# Side-chain swaps in a minibinder against a DUF4406 domain-containing protein

The target is a DUF4406 domain-containing protein from Lachnospiraceae.

Target sequence: MRKPERHPGMPYVPRLGTVYKAGGSIFRILFGKETAENSIAGGEGRMKIYISGAITGTDDYMERFREAEEKLTAAGHQVYNPAYANSFMPEGTTYEEYMKVAFTLLEIADTIYMLEGWQDSRGANREYGYAVAKGYTIMEERRQRRKGD

Starting minibinder: MNEYEFSMIKRGKRFRITITTDSDEPVSLADFAPAVLALVKRPSSATVIEEREDGVYVYNIKVEELP

Computed backbone of the complex, before any changes:
């Protein structure tokens, strides 16, 4: 399958843009006239984001949490990463103790970011239910990829 | 053209987020969070341009409020 061509140096005519950084890139948002007016008035908001996802069953969970944390932090948000917090807990820490720390971090946050595959985790499901009940902003990382003609 | 679908719940409202690109590069919702958050205030669409060392990438982001 042929990769799409990149557009290095392509001239563009932005109508109105908000610029932000994420993942080492510069992003420019171009809205239509109606959307641009509202976007300026609505502005960007800094959130306190708790990352939730499956930890059990993979050696790469630390990387997945870290990657999400890096991108959200680069976008200007405060991020609470429970996988990182768990990595400093002493040997013998119980499931209940891990969950107490996790819920403390979640209670500080106002937004929960659900990593792909979170539905397989008991802990993530508990966190999700709490977030729904408390009216958190919930972002779900679920990818559906379709190749067009 | 690749199309990616994500979801968001904010203040009890559900949103579908669709990001379309010609690139085969993985698309992460985290990279587009600022654009998405702006669009959920008044659901619509926008073009987002990502400037990298190797070029410029163009995306379309559509946010729809679900019933």
């Amino acid at each position: 399958m042929r990769k799409p061509e990149r557009h290095p140096g392509m001239p563009y005519v932005p109508r109105l843009g908000t610029v932000y950084k994420a993942g080492g890139s510069i992003f420019r948002i171009l809205f239509g006239k109606e959307t641009a007016e509202n976007s300026i008035a609505g502005g960007e908001g800094r959130m306190k984001i708790y990352i939730s996802g499956a930890i059990t069953g993979t050696d790469d969970y630390m990387e997945r949490f870290r990657e999400a944390e890096e991108k959200l932090t680069a976008a200007g948000h405060q991020v609470y990463n429970p996988a990182y917090a768990n990595s400093f807990m002493p040997e013998g820490t119980t499931y209940e103790e891990y969950m107490k720390v996790a819920f403390t971090l979640l209670e500080i946050a106002d937004t929960i970011y659900m990593l792909e595959g979170w539905q397989d985790s008991r802990g993530a499901n508990r966190e999700y239910g709490y977030a729904v009940a408390k009216g958190y902003t919930i972002m779900e990382e679920r990818r559906q990829r379709r190749k067009g003609d | 053209m690749n199309e990616y679908e994500f979801s968001m719940i904010k203040r009890g409202k559900r949103f579908r987020i669709t990001i379309t690109t010609d690139s085969d590069e993985p698309v992460s919702l985290a990279d587009f969070a600022p654009a998405v958050l702006a669009l959920v205030k008044r659901p619509s669409s926008a073009t987002v341009i990502e400037e990298r060392e190797d070029g410029v990438y163009v995306y379309n982001i559509k946010v729809e409020e679900l019933p």

All structures and binding outcomes here come from computational prediction, and none has been measured.

## Candidate 1: D24G

D24G leaves predicted affinity about level with the starting design, which remains the reference. Asp24, in a binder loop, lies against the target's Pro4 and forms a salt bridge with its Arg145. Glycine keeps neither contact, which suggests that this loop's ion pair contributes little.

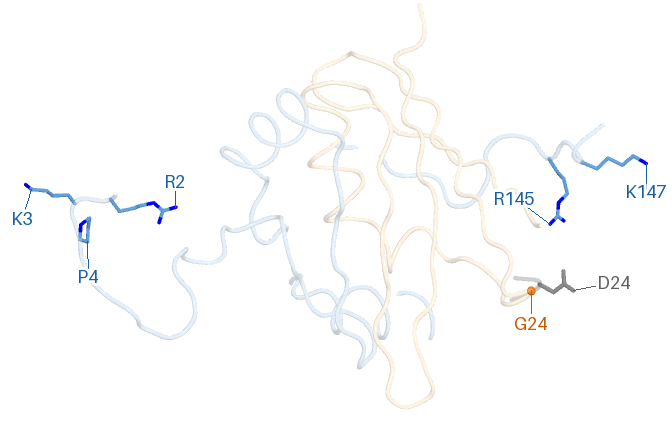
D24G near target Pro4 and Arg145, with the old side chain in gray, the new one in orange and target residues in blue. In every panel, a dashed line is a polar contact in that particular model; the description keeps to bonds found in a majority of the models.

## Candidate 2: A33V

A33V is predicted to boost binding and becomes the reference. On the binder's helix, Ala33 only grazes the target's Leu72 and Met139, whereas valine rests against both. Its extra methyl groups probably fill spare room on this hydrophobic patch. Elsewhere, binder Lys10 gains a salt bridge with target Glu44 and binder Leu29 loses touch with target Met139.

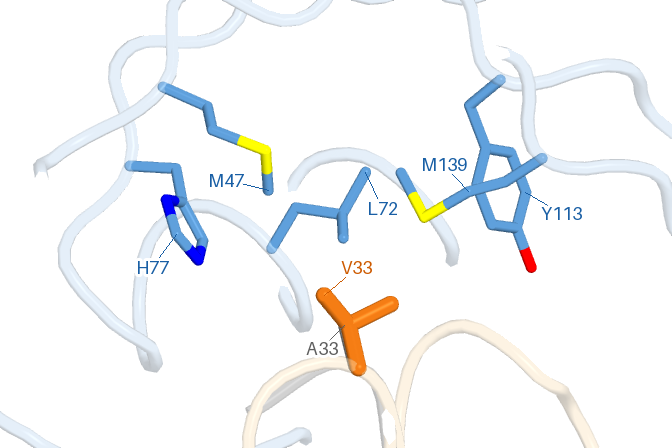
A33V beside target Leu72, Tyr113 and Met139.

## Candidate 3: E50H

With E50H the modelled interaction gets stronger, so this swap is carried forward too. On the binder's third strand, both glutamate and histidine hydrogen-bond to target Ser25 and lie against Ser25 and Phe27. The unchanged contacts don't explain the gain, though a flat, mostly neutral ring may suit an aromatic neighbor better than a carboxylate does.

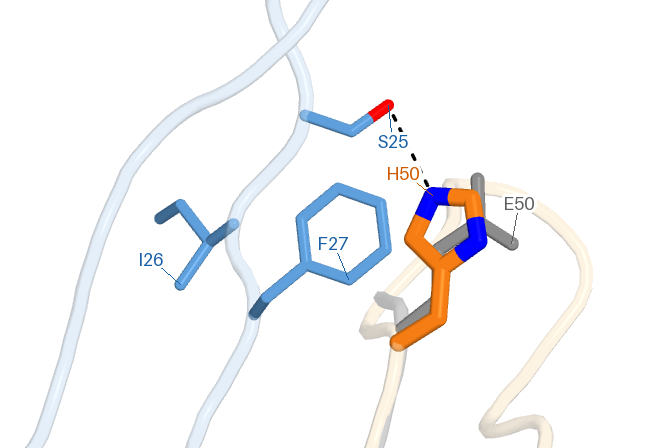
E50H with target Ser25, Ile26 and Phe27.

## Candidate 4: L37F

The L37F candidate ranks lower and is dropped. Leu37, on the binder's helix, touches target Glu44 and Met47. Phenylalanine keeps Met47 but trades Glu44 for Thr137 and Met139. Binder Met8, Leu29 and Val36 pick up contacts as well, while binder Phe32 leaves target Phe27. The rigid ring may disturb how the helix sits, so the new contacts need not mean a better fit.

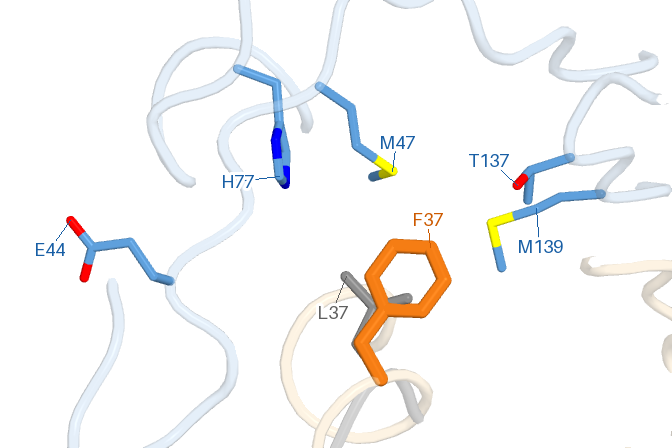
L37F among target Glu44, Met47, Thr137 and Met139.

## Candidate 5: K10R and E51D

Together, K10R and E51D are predicted to bind better, giving a new reference. On the binder's first strand, Arg10 keeps lysine's salt bridge to target Glu44 and its contact with Thr137, and adds a hydrogen bond to that threonine. A guanidinium group is well suited to serving several partners at once.

On the third strand, Asp51 retains the salt bridge to target Arg28 but loses the backbone hydrogen bond to Ile26. Binder Ile49 also comes against target Arg28. Arginine's added bond is a plausible source of the gain, but neither swap is tested alone.

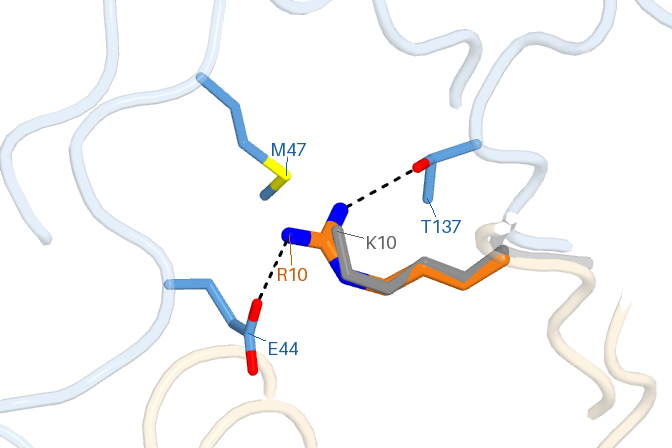
K10R with target Glu44, Met47 and Thr137.

## Candidate 6: I9T and R42N

Predicted affinity is higher with I9T and R42N, and both enter the reference. On the binder's first strand, Thr9 keeps the backbone pairing with target Ile138 but gives up isoleucine's packing against it. Threonine is also beta-branched and comfortable in a strand.

In the loop after the binder's helix, Arg42's salt bridge to target Glu37 gives way to a hydrogen bond between Asn42's backbone and target Asn38. Binder Ala46 gains contact with target Ile29, and binder Ile49 loses its packing against target Arg28. The credit cannot be divided between the swaps.

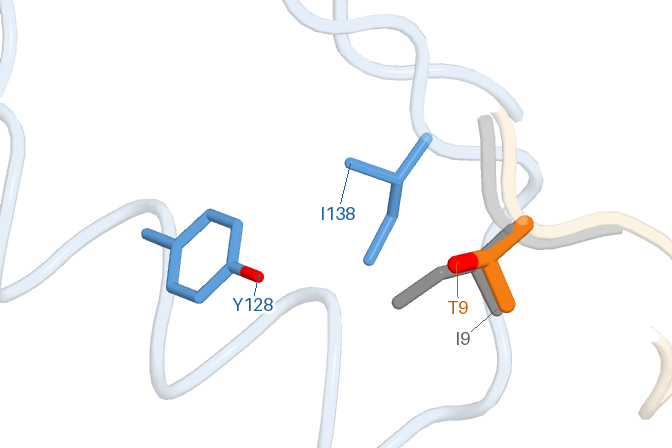
I9T near target Tyr128 and Ile138.

## Candidate 7: V27P and H50Q

Combining V27P with H50Q makes no clear difference to predicted binding, and neither is kept. Val27, in a binder loop, only brushes target Arg142, and proline finds no lasting partner. Gln50 reproduces histidine's contacts with target Ser25 and Phe27, including the hydrogen bond to the serine. A neutral amide can apparently stand in for the ring in this combination.

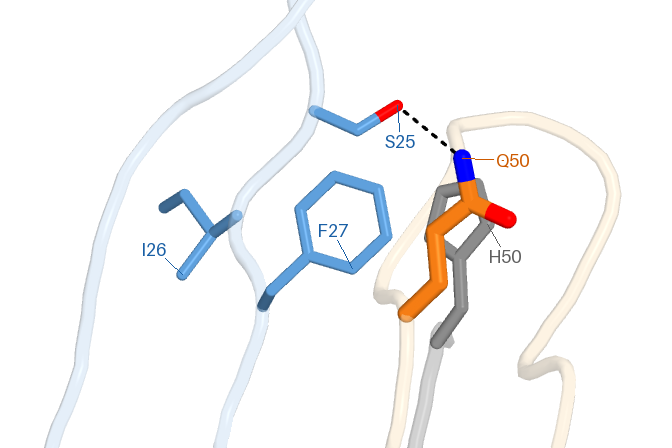
H50Q beside target Ser25, Ile26 and Phe27.

## Candidate 8: F6H

F6H ranks about the same as the reference, which stays in place. Phe6, on the binder's first strand, lies along target Glu141 and Arg142. Histidine does likewise and adds a hydrogen bond to the Arg142 backbone, while binder Ala46 and Val48 lose contact with target Ile29. Either flat ring seems adequate against these charged residues.

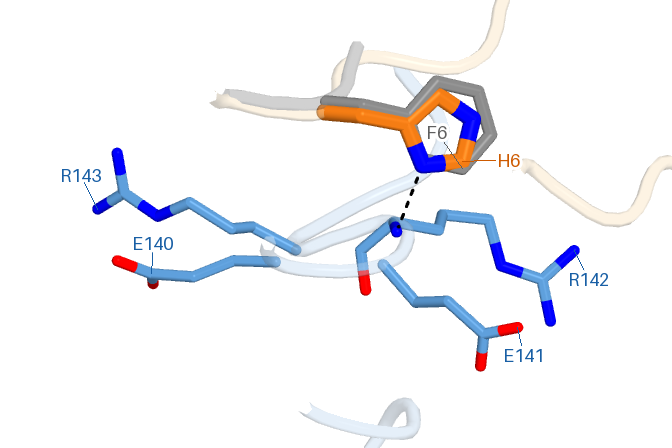
F6H along target Glu140 to Arg143.

## Candidate 9: D22E

The modelled interaction is essentially unchanged by D22E, so the swap is set aside. Neither acid makes a persistent target contact from this binder loop. Lengthening the side chain preserves the charge and reaches no new partner.

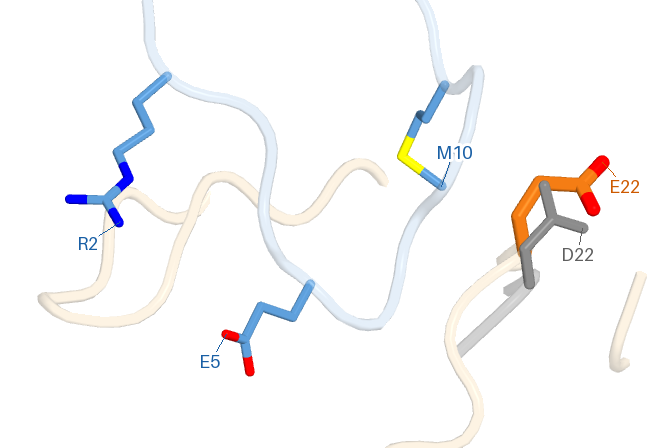
D22E with target Arg2, Glu5 and Met10.

## Candidate 10: G55S

G55S has little effect on predicted affinity and is not carried forward. This position on the binder's fourth strand stays out of regular contact with the target as either glycine or serine. Elsewhere, binder Lys41 gains a hydrogen bond to the backbone of target Gly42, and binder Ala46 loses target Ile29, to no apparent net effect.

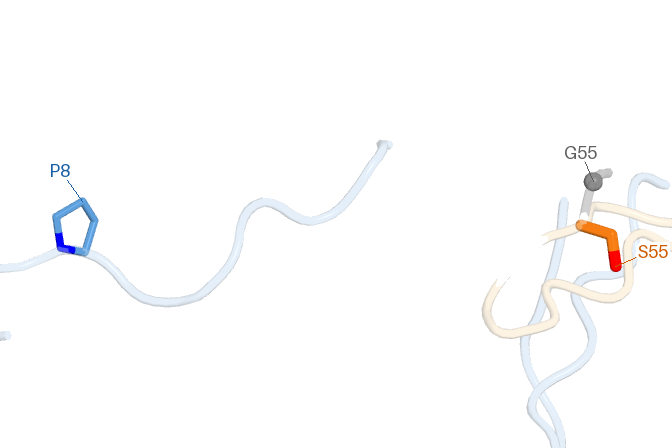
G55S with target Pro8.

## Candidate 11: M8Q

M8Q is predicted to diminish binding sharply and is rejected. Met8, on the binder's first strand, rests against target Met139. With glutamine the binder shifts to a different pose, where Gln8 touches target Phe88 and hydrogen-bonds to the backbone of Phe88 and Met89.

The backbone bonds from binder Ser7 to target Glu140 and from binder Thr9 to target Ile138 disappear. New contacts with target Glu69, Met89 and Pro90 do not compensate. Glutamine is close to methionine in size, so polarity is the likely problem: an amide needs hydrogen-bond partners that a methionine side chain can hardly supply. Met8 appears to anchor the strand pairing around it.

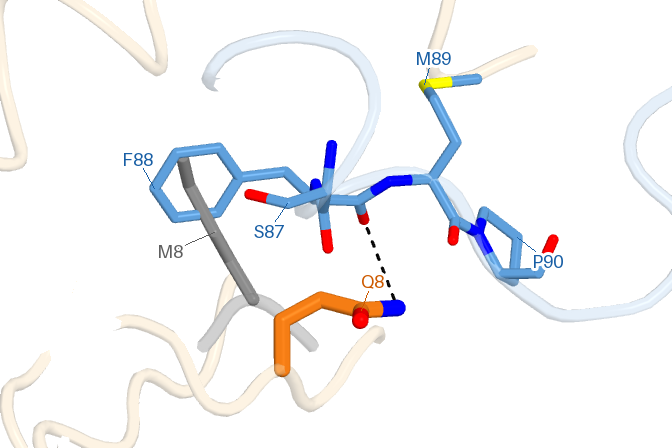
M8Q near target Ser87, Phe88, Met89 and Pro90, with the old binder laid onto the new pose.

## Candidate 12: F6H and D22E

Pairing F6H with D22E leaves the ranking about where it was, and the reference stands. Binder His6 keeps phenylalanine's contact with target Glu141 and trades packing against Arg142 for a hydrogen bond to its backbone. Binder Glu22, like the aspartate, has no stable partner. The swaps are as uneventful together as apart.

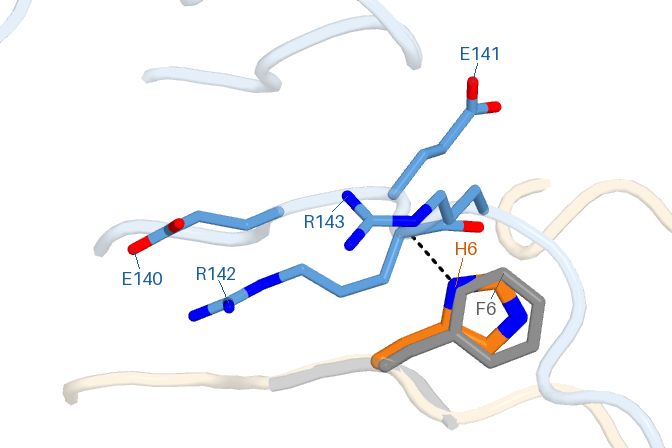
F6H next to target Glu141 and Arg142.

## Candidate 13: R11K and D51E

With R11K and D51E, predicted binding holds roughly steady, and neither is adopted. Arg11, in the loop after the binder's first strand, forms a salt bridge with target Glu44 that lysine does not maintain. Binder Glu51 pairs with target Arg28 just as aspartate does. The lost bridge may be dispensable because binder Arg10 already engages Glu44.

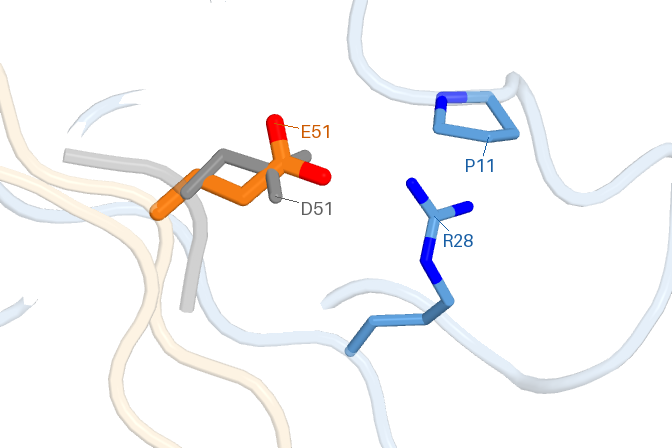
D51E with target Pro11 and Arg28.

## Candidate 14: H50Q and D51E

The combination of H50Q and D51E is predicted to bind worse, so the binder keeps His50 and Asp51. Gln50 preserves the contacts with target Ser25 and Phe27. Glu51 keeps the bridge to target Arg28 and regains the backbone bond to Ile26. Binder Phe32 gains target Phe27, while binder Ala46 loses target Ile29.

These contacts don't account for the drop, since candidate 7 shows much the same changes without one. Each swap is tolerated with a different partner, so changing these strand neighbors together may be what costs.

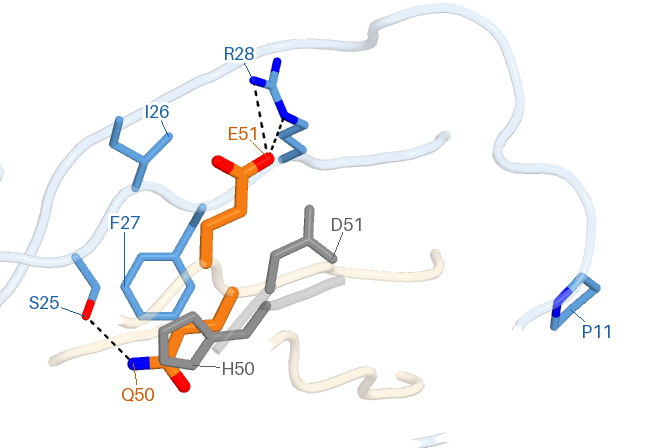
H50Q and D51E along target Ser25, Ile26, Phe27 and Arg28.

## Candidate 15: V27Q

V27Q brings no appreciable change in predicted affinity and is left behind. The binder's loop residue exchanges a glancing contact with target Arg142 for an equally faint one with target Phe27. Binder Glu5 gains a backbone bond to target Arg142, and binder Phe6 replaces Leu29 against target Tyr113. As with proline, this loop position seems to ask little of its side chain.

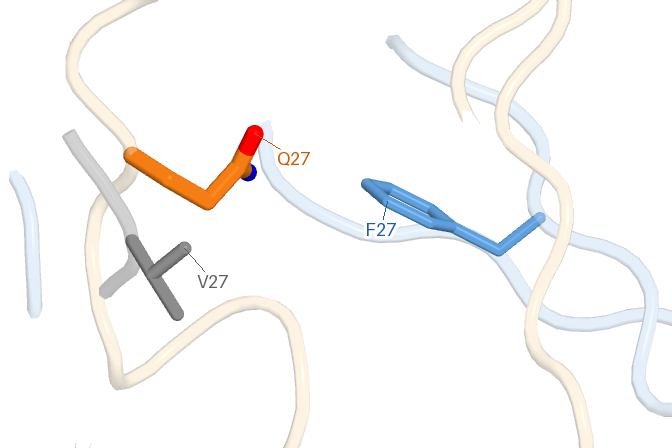
V27Q near target Phe27.

## Candidate 16: R16W

The R16W candidate ranks alongside the reference without replacing it. Arg16, on the binder's second strand, has no consistent target contact, whereas tryptophan reaches target Arg142. Binder Glu3 also picks up a backbone bond to target Arg145 and a salt bridge with Lys147. An indole can pair favorably with arginine, but these additions around the target's charged C-terminal stretch seem to be worth little.

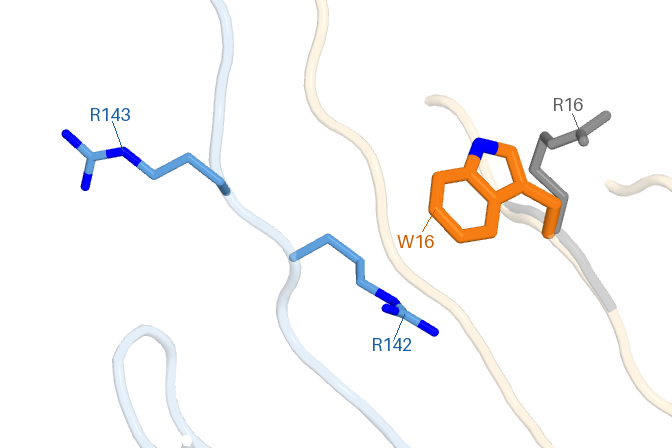
R16W beside target Arg142 and Arg143.

## Candidate 17: P26D and Y57H

P26D with Y57H neither strengthens nor weakens the modelled interaction noticeably, and the reference is retained. In a binder loop, Pro26 has no regular partner and aspartate only skims target Gln144. On the fourth strand, neither Tyr57 nor histidine holds a target contact, although the tyrosine touches target Arg6 in the starting design. Both positions look peripheral.

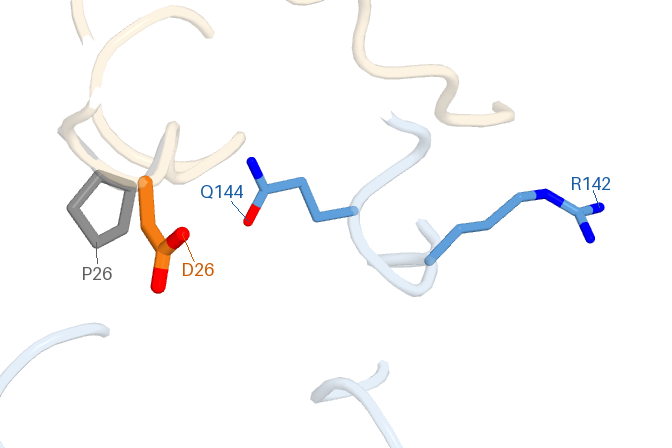
P26D near target Arg142 and Gln144.

## Candidate 18: S7N

Predicted affinity stays about the same with S7N, which is not kept. Ser7, on the binder's first strand, pairs with target Glu140 backbone to backbone. Asparagine preserves that bond and also leans against the glutamate. The main chain probably does the useful work here.

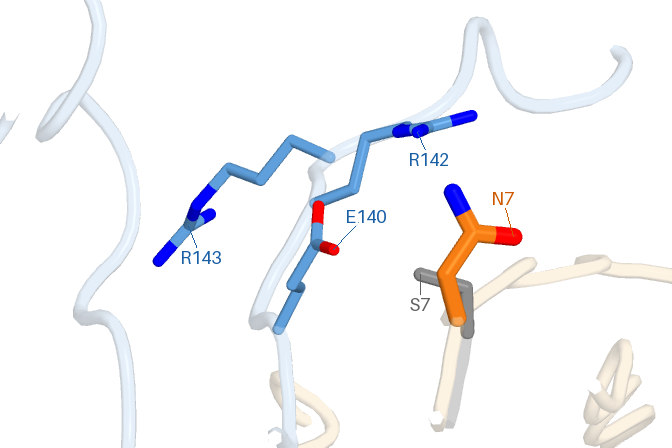
S7N with target Glu140, Arg142 and Arg143.

## Candidate 19: F6H and D51E

F6H plus D51E is predicted to bind about as well as the reference and does not displace it. Binder His6 again touches target Glu141 and hydrogen-bonds to the Arg142 backbone in place of packing on that residue. Binder Glu51 keeps the salt bridge to target Arg28. With His50 present, either acid appears to serve at position 51.

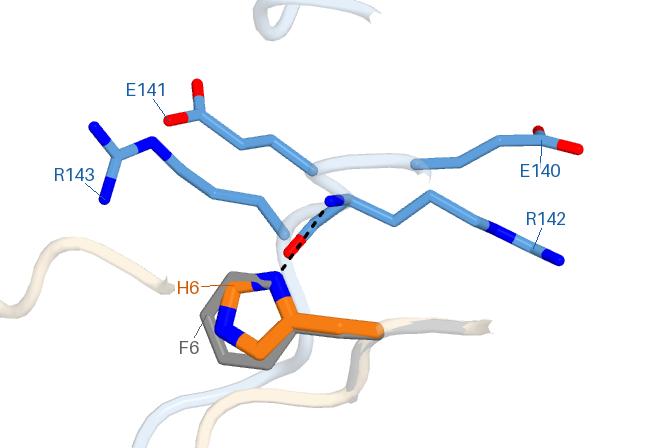
F6H alongside target Glu140, Glu141, Arg142 and Arg143.

## The best design and what this target wants

The best design is candidate 6, carrying I9T, K10R, A33V, R42N, E50H and E51D. It ranks far higher than the starting design, and its interface is predicted with confidence.

Final sequence: MNEYEFSMTRRGKRFRITITTDSDEPVSLADFVPAVLALVKNPSSATVIHDREDGVYVYNIKVEELP

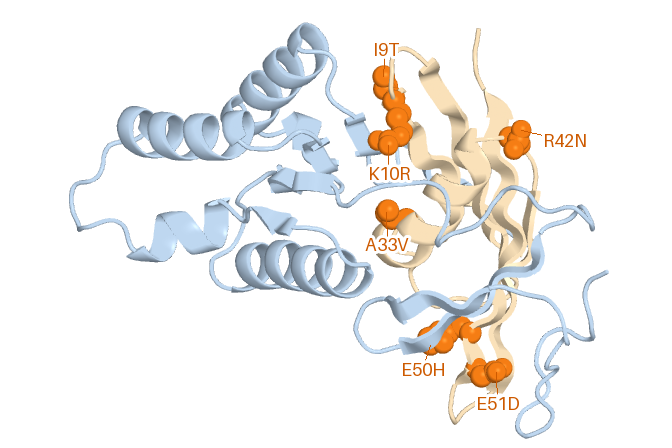
The final complex, with the target in pale blue, the binder in pale orange and side chains that differ from the start as orange spheres.

The predictions favor a binder that pairs strands with two stretches of the target and sets a helix against its hydrophobic residues. The first strand follows target Ile138 to Arg146, with a nonpolar Met8 against target Met139. Arginine at binder position 10 suits target Glu44 and Thr137, and Thr9 and Asn42 are favored as a pair. Position 6 accepts phenylalanine or histidine, and position 7 serine or asparagine.

On the helix, the predictions prefer moderately sized aliphatic side chains: valine at 33 for target Leu72 and Met139, and leucine at 37 for target Met47. Binder Ala30, Asp31 and Pro34 add contacts around target Tyr20, Lys71 and Tyr113, though they are never varied.

The third strand runs along target Ser25 to Gly32. Histidine is favored over glutamate at binder position 50, facing target Ser25 and Phe27, with an acid at 51 to meet target Arg28.

The swaps to avoid, according to the predictions, are above all a polar glutamine at binder position 8, then a bulky phenylalanine at 37, and Gln50 combined with Glu51. Those tried at peripheral positions 16, 22, 24, 26, 27, 55 and 57 offer no clear predicted gain, even when they add a contact.